# Changing a nanobody against a DED domain-containing protein

The surface this nanobody covers is mostly helical, with a pair of phenylalanines beside a stretch of mixed polar and hydrophobic side chains. It belongs to a DED domain-containing protein from Adineta ricciae. All structures and shifts in binding here come from computation, not experiment.

Target sequence: MAAANNNTFRLLLIDIGDRLSMQNRQSLVFFLGDAAPRQILDTIAHDSRSSMNILWDALIERQQIGPNNVNLLISCFQSIGRIDLVKRLKEYTRTPAEPAASFREADD

Starting nanobody: EVQLVESGGGLVQAGGSLRLSCAASGSISSANVVGWYRQAPGKQRVVVASINKDGRTYYSNSVKGRFTISRDNAKNTVYLQMNSLKPEDTAVYYCWLFFSVNNDYWGQGTQVTVSS

Co-folded model of the target and the binder:
Amino acid sequence: MAAANNNTFRLLLIDIGDRLSMQNRQSLVFFLGDAAPRQILDTIAHDSRSSMNILWDALIERQQIGPNNVNLLISCFQSIGRIDLVKRLKEYTRTPAEPAASFREADD
Amino acid sequence: EVQLVESGGGLVQAGGSLRLSCAASGSISSANVVGWYRQAPGKQRVVVASINKDGRTYYSNSVKGRFTISRDNAKNTVYLQMNSLKPEDTAVYYCWLFFSVNNDYWGQGTQVTVSS
Repeated sequence: MAAANNNTFRLLLIDIGDRLSMQNRQSLVFFLGDAAPRQILDTIAHDSRSSMNILWDALIERQQIGPNNVNLLISCFQSIGRIDLVKRLKEYTRTPAEPAASFREADD
Repeated sequence: EVQLVESGGGLVQAGGSLRLSCAASGSISSANVVGWYRQAPGKQRVVVASINKDGRTYYSNSVKGRFTISRDNAKNTVYLQMNSLKPEDTAVYYCWLFFSVNNDYWGQGTQVTVSS
């Protein structure tokens, strides 16, 4: 049960990583700031052969993202205009509910 | 509910400048990202510029060097300074605030029209 849920999340992250250009990586690293270790951020931004999974693993380890928390990723991808990835992440978080627009207000 | 009101749009000749403002009815200091999108007739809404809590900015390639985003948390206002405007910049410009998943807000939009 827990392993299957983590596997689904990990497969989502792999798919997202495969869709990122080097320019997307550099923008993402810039927006992440202190959320991940500097060495990992520098590797992702400068080494095109590196796997995005090293960044995902670091973010998970630091509790910045997880199966129930993808807010950081959504904010980053919407900031750089990857609306397709925002949609993927919102669909991942959705339980059976209205496909209501994200414009509805909620208290902070 | 946070309400967003854009202002500063209008008609301007190519090469001119406009400054867009987005006034929020509540605090923006906790918004993780604020930004501007635009939508030209018949096209999808696309990102123009964004700025996060730490002051880190993003600009689309089409506006880099010409547009500047800023946020004034004390006034709960987001700005977009648009210089060297081109006819291709003609669009409805939307202010956007992001707090968390399903807790983000869009303004009504302000029309910017750049004549050649």

Numbering runs sequentially along each chain, not by an antibody scheme. Every change is made in the nanobody, and each design is compared with the incumbent, the best so far.

## 1. F98→V

Problem: What does F98→V do in CDR3?

Solution: Computed binding goes down sharply. F98 rests against the target's I74 and S75, whereas the valine design has no reliable placement. Valine probably cannot reach far enough to replace the ring.

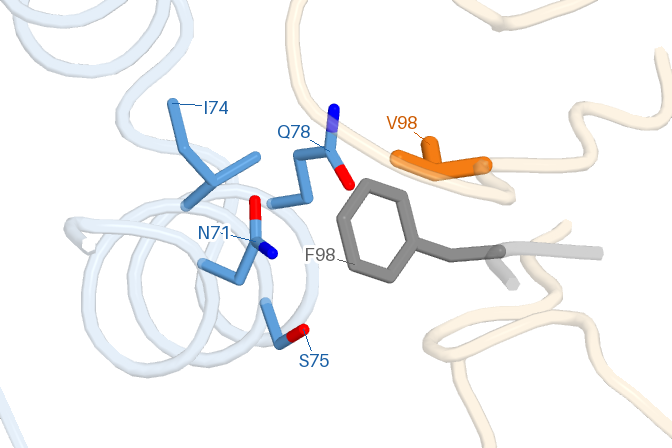
F98→V beside target N71, I74, S75 and Q78, with the old side chain gray, the new one orange and target residues blue. In every panel, a dashed line is a polar contact in that particular model; the text goes by what most predictions agree on, which may be fewer bonds.

## 2. T57→F

Problem: How does T57→F fare in CDR2?

Solution: Computed binding goes up, making this the incumbent. Threonine only grazes target F30 and F31, while phenylalanine settles against F30, plausibly adding hydrophobic contact. The nanobody's R56 also gains contact with F31, though its Y37 stops pressing on target Q78.

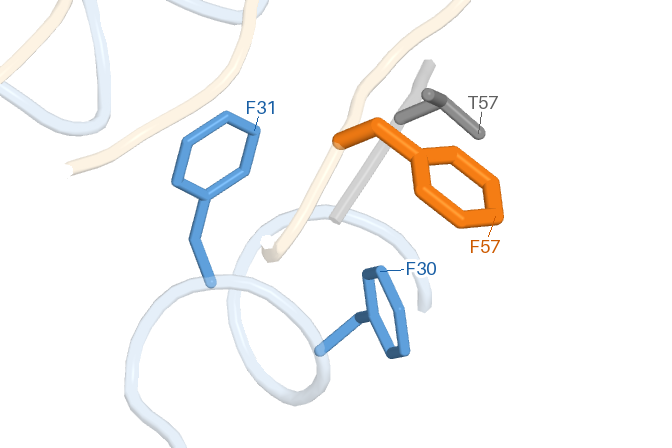
T57→F near target F30 and F31.

## 3. F98→Y

Problem: What follows from adding a hydroxyl with F98→Y?

Solution: The change sends computed binding down. Tyrosine keeps contact with target I74 and S75 and hydrogen-bonds to the side chain and backbone of N71, while nanobody V33 reaches target F31. These gains do not explain the decline; stripping water from the hydroxyl may cost more than the bonds return.

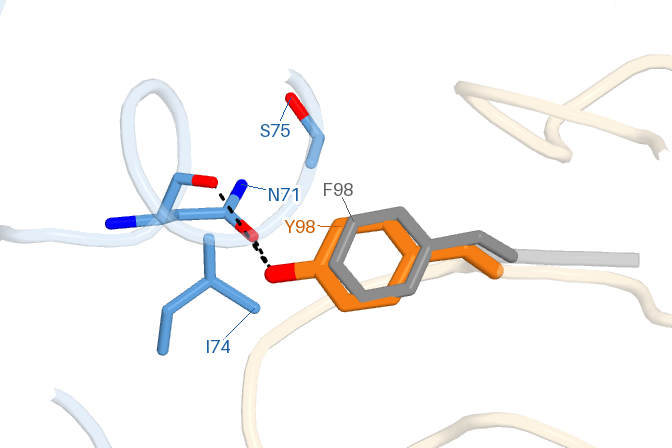
F98→Y with target N71, I74 and S75.

## 4. Y58→N/V101→Q

Problem: What happens with Y58→N/V101→Q, in CDR2 and CDR3?

Solution: Computed binding goes far down, and the complex becomes uncertain. In the incumbent, Y58 spans target S27, F31, S79 and I80, while V101 touches N71 and I74 and makes a backbone hydrogen bond to N71. Both replacements give up hydrophobic surface, so either could be responsible.

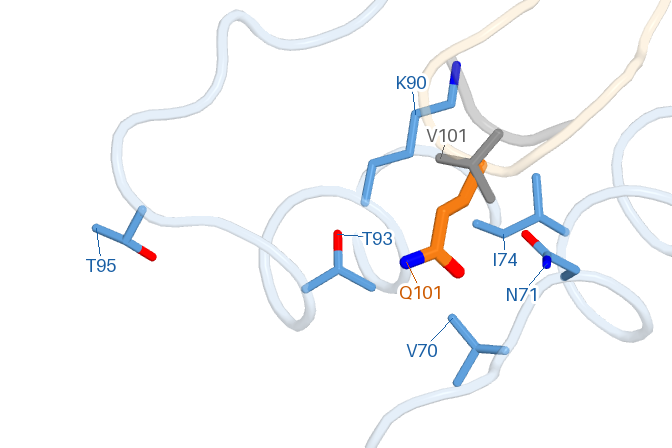
V101→Q near target N71, I74, K90 and T93.

## 5. F57→Y/Y58→L

Problem: How do the neighboring changes F57→Y/Y58→L compare?

Solution: Computed binding holds about level, and the incumbent stays. Y57 only skims target F30 and F31, and L58 keeps S27, F31 and S79 but loses I80. Small gains and losses elsewhere, including nanobody S50 moving its hydrogen bond from the backbone to the side chain of target S79, may cancel out.

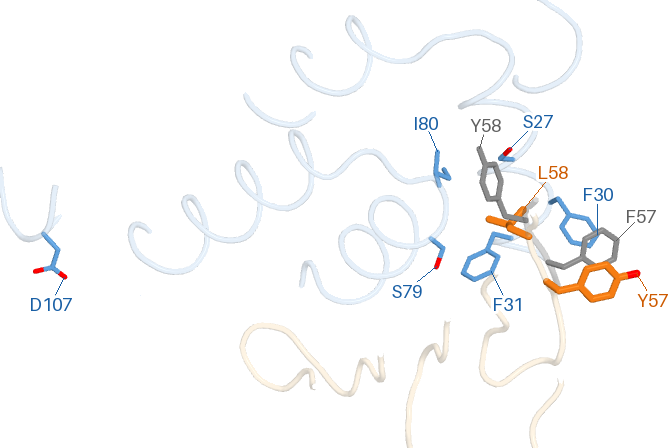
F57→Y/Y58→L among target S27, F30, F31, S79 and I80.

## 6. V33→D

Problem: What does the negative charge of V33→D do in CDR1?

Solution: Computed binding is about unchanged, so aspartate is not kept. The incumbent's valine hardly meets target S75 and S79, whereas aspartate hydrogen-bonds to both. The cost of partly burying a charge may offset those bonds.

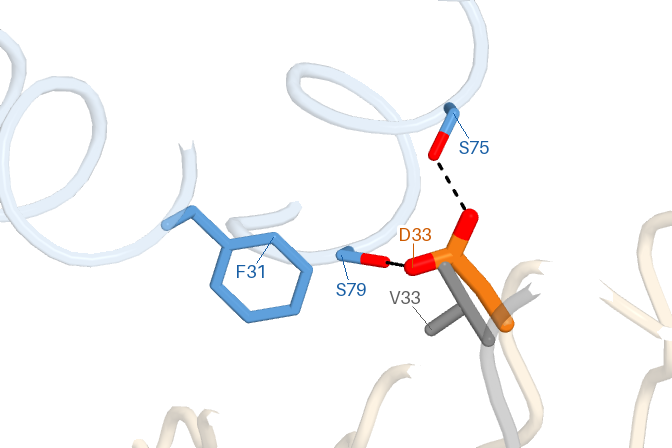
V33→D with target F31, S75 and S79.

## 7. F57→G

Problem: What comes of removing a side chain with F57→G?

Solution: Computed binding goes down. Phenylalanine lies against target F30, which glycine scarcely reaches. The lost ring contact is a likely cause, perhaps along with a looser backbone.

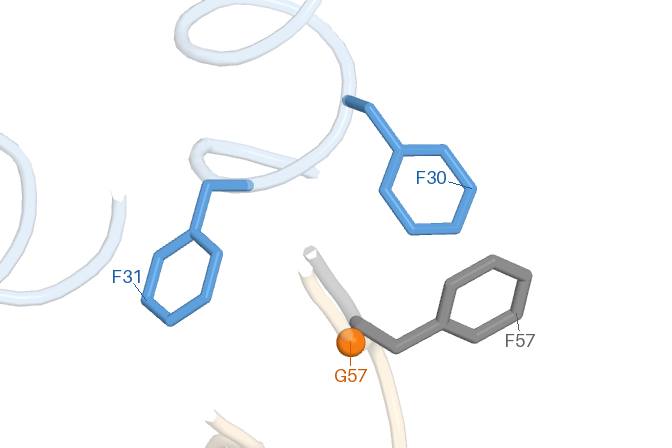
F57→G beside target F30 and F31.

## 8. R56→S

Problem: Where does R56→S, in CDR2, leave the design?

Solution: Computed binding goes down steeply, with no dependable binding arrangement. R56 runs along target F30, F31 and G33 and hydrogen-bonds to the F30 backbone. Serine is probably too short to do either job.

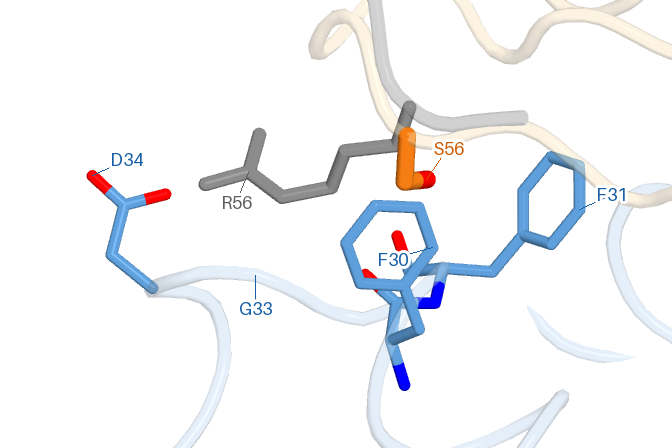
R56→S, laid onto the incumbent's pose, with target F30, F31, G33 and D34.

## 9. R56→W

Problem: What about R56→W at the same position?

Solution: Here too, computed binding goes far down and the placement is unresolved. Tryptophan is large but rigid, and may be unable to follow arginine's path past target F30 and F31. Bulk alone does not appear to be enough.

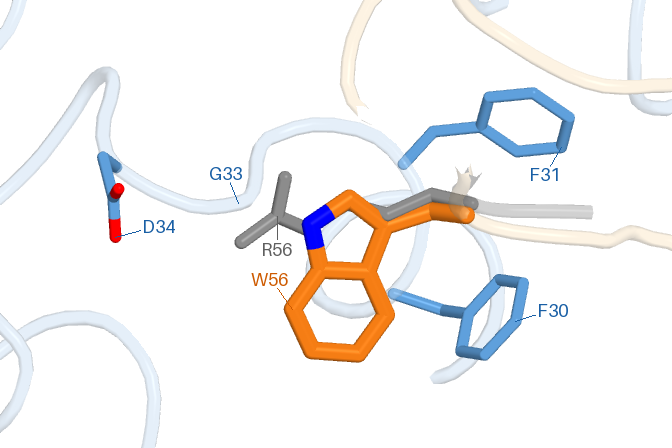
R56→W near target F30, F31, G33 and D34.

## 10. F98→T

Problem: How does the design respond to F98→T?

Solution: A large drop in computed binding follows, leaving no trustworthy pose. Like valine, threonine is short and branched, and presumably leaves target I74 and S75 uncovered.

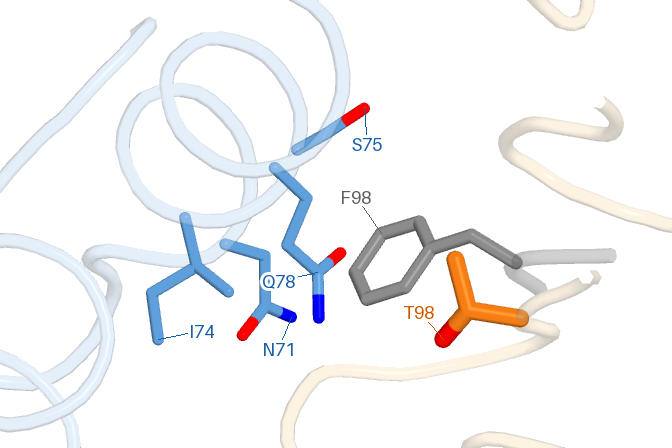
F98→T with target N71, I74, S75 and Q78.

## 11. F57→H

Problem: What does a different ring, F57→H, bring?

Solution: Computed binding goes down. Histidine only brushes target F30 and F31, although nanobody V101 picks up target T93. A smaller, more polar ring seems a poorer partner for F30.

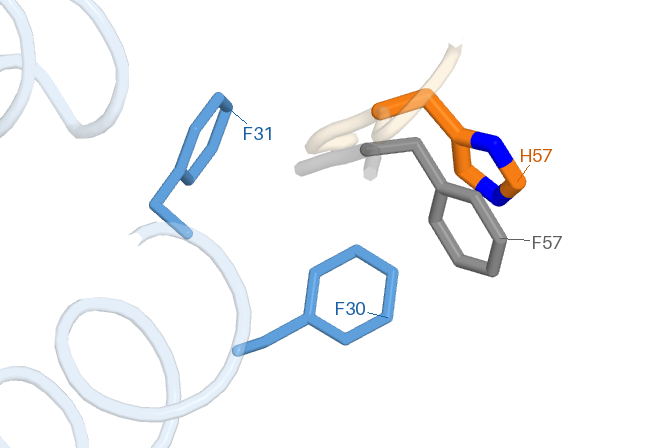
F57→H beside target F30 and F31.

## 12. V33→A

Problem: What is the effect of V33→A in CDR1?

Solution: Computed binding goes up by a large margin, and this becomes the incumbent. Alanine, like valine, makes little contact with target S75 and S79, and nanobody V101 loses some contact with target N71. The contacts do not explain the gain, though a smaller side chain might let the loops settle more easily.

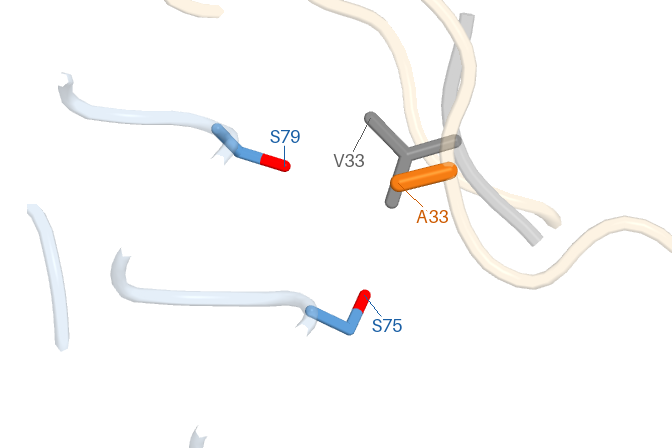
V33→A near target S75 and S79.

## 13. W96→Y/D104→S

Problem: How does the CDR3 pair W96→Y/D104→S fare?

Solution: Computed binding goes down heavily, and no clear complex emerges. In the incumbent, W96 leans on target Q78 and S79, and D104 forms a salt bridge with target K90. The design shrinks the ring and removes the charge together, so their effects cannot be separated.

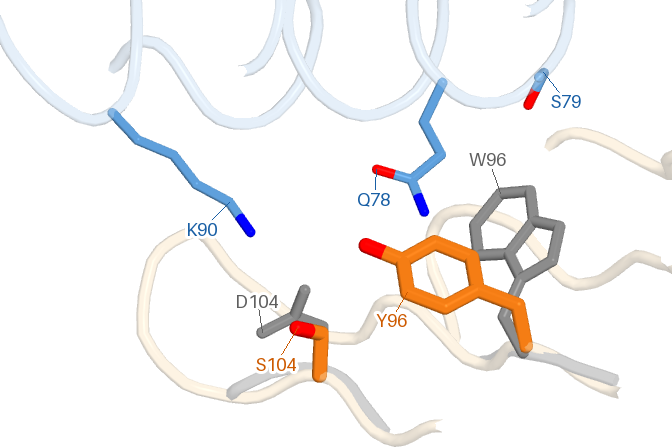
W96→Y/D104→S, laid onto the incumbent's pose, with target Q78, S79 and K90.

## 14. R56→Y/V101→F

Problem: What do two new rings, R56→Y/V101→F, do?

Solution: They take computed binding down. Y56 keeps contact with target F30, F31 and G33 and removes a like charge near target R38, but loses the hydrogen bond to the F30 backbone. F101 keeps its backbone bond to target N71 and its contact with K90 and T93, but leaves I74. Either loss could matter.

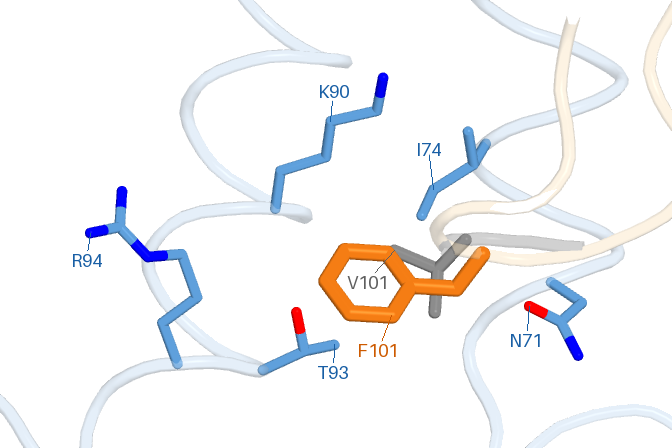
V101→F among target N71, I74, K90, T93 and R94.

## 15. W96→A

Problem: What results from W96→A?

Solution: Computed binding goes far down, and the nanobody's position becomes doubtful. A methyl group cannot cover target Q78 and S79 as tryptophan does. This lone change suggests that the large ring matters, whether for contact or for supporting CDR3.

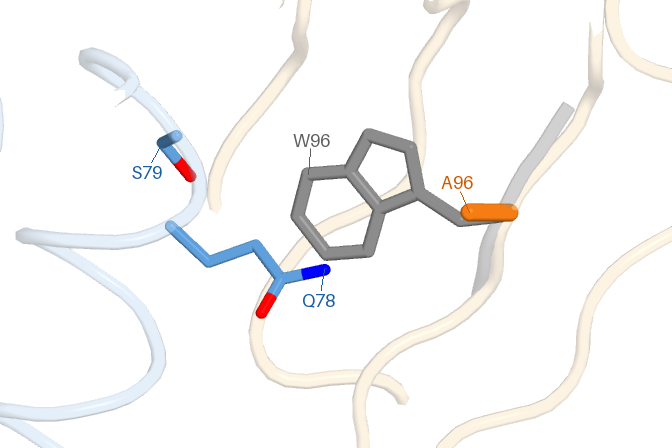
W96→A, laid onto the incumbent's pose, with target Q78 and S79.

## 16. F57→T/D104→Q

Problem: What happens under F57→T/D104→Q?

Solution: Down goes computed binding, by a wide margin and without a credible pose. F57 only grazes target F30 and F31 in this incumbent, yet threonine undoes an earlier gain. Neutral glutamine cannot form a salt bridge with target K90. That loss is a plausible cause, but it is not isolated.

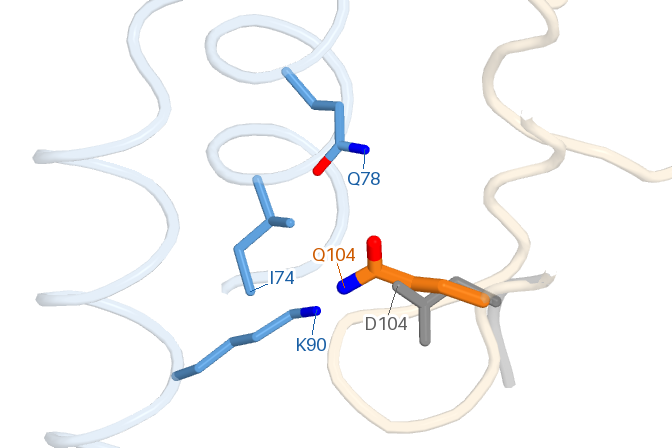
D104→Q near target I74, Q78 and K90.

## 17. N32→L/S100→N

Problem: How does N32→L/S100→N, in CDR1 and CDR3, compare?

Solution: Computed binding goes up, and both changes are kept. N32 hardly reaches target S75, whereas leucine nestles against N71 and S75. Position 100 stays at the fringe of target N71 with either residue. Leucine's added contact may help, but neither change is tried alone.

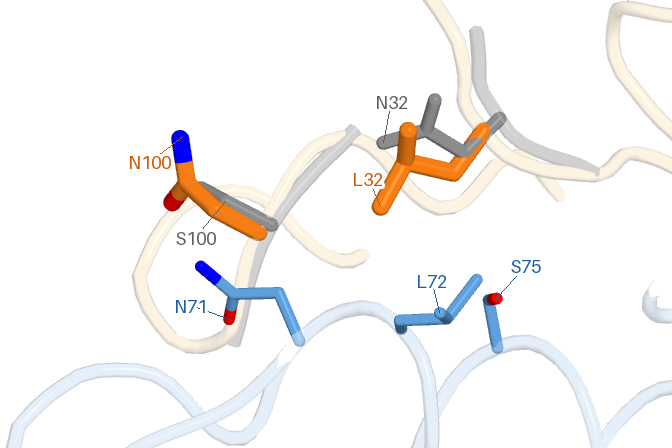
N32→L/S100→N with target N71, L72 and S75.

## The resulting nanobody

Design 17 is the best overall, carrying N32→L/V33→A/T57→F/S100→N. Its computed binding is far above that of the start, and its interface is predicted with confidence.

Final sequence: EVQLVESGGGLVQAGGSLRLSCAASGSISSALAVGWYRQAPGKQRVVVASINKDGRFYYSNSVKGRFTISRDNAKNTVYLQMNSLKPEDTAVYYCWLFFNVNNDYWGQGTQVTVSS

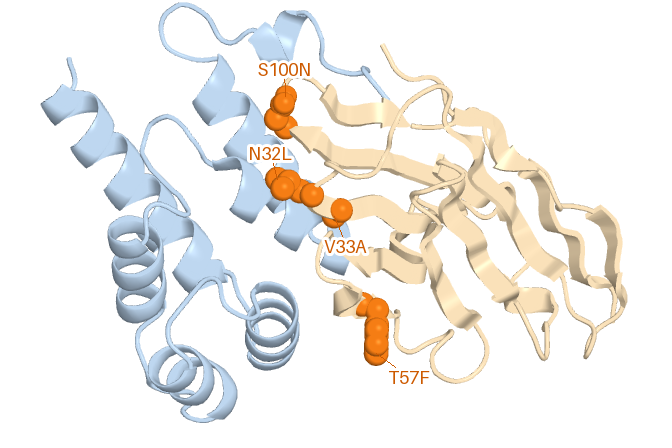
The final complex, with the target pale blue, the nanobody pale orange and side chains that differ from the start as orange spheres.

## What this target wants

At target F30 and F31, the predictions favor a long, flexible arginine at nanobody position 56 that can bond to the backbone, with phenylalanine at 57. Tyrosine at 58 bridges to target S79 and I80, though leucine is tolerated alongside Y57.

Along target N71 to S79, they favor phenylalanine at 98 and tryptophan at 96, with a small alanine at 33. L32 and N100 are supported only as a pair. V101 against target I74 and D104 opposite target K90 look worth keeping, although neither is changed alone. Nanobody Y37, V47, S50 and N52 also line the interface but go untested.

The predictions argue against short side chains at 56, 96 and 98, tryptophan at 56, and glycine or histidine at 57. Extra hydrogen bonds are no guarantee either: Y98 and D33 both add them without raising computed binding.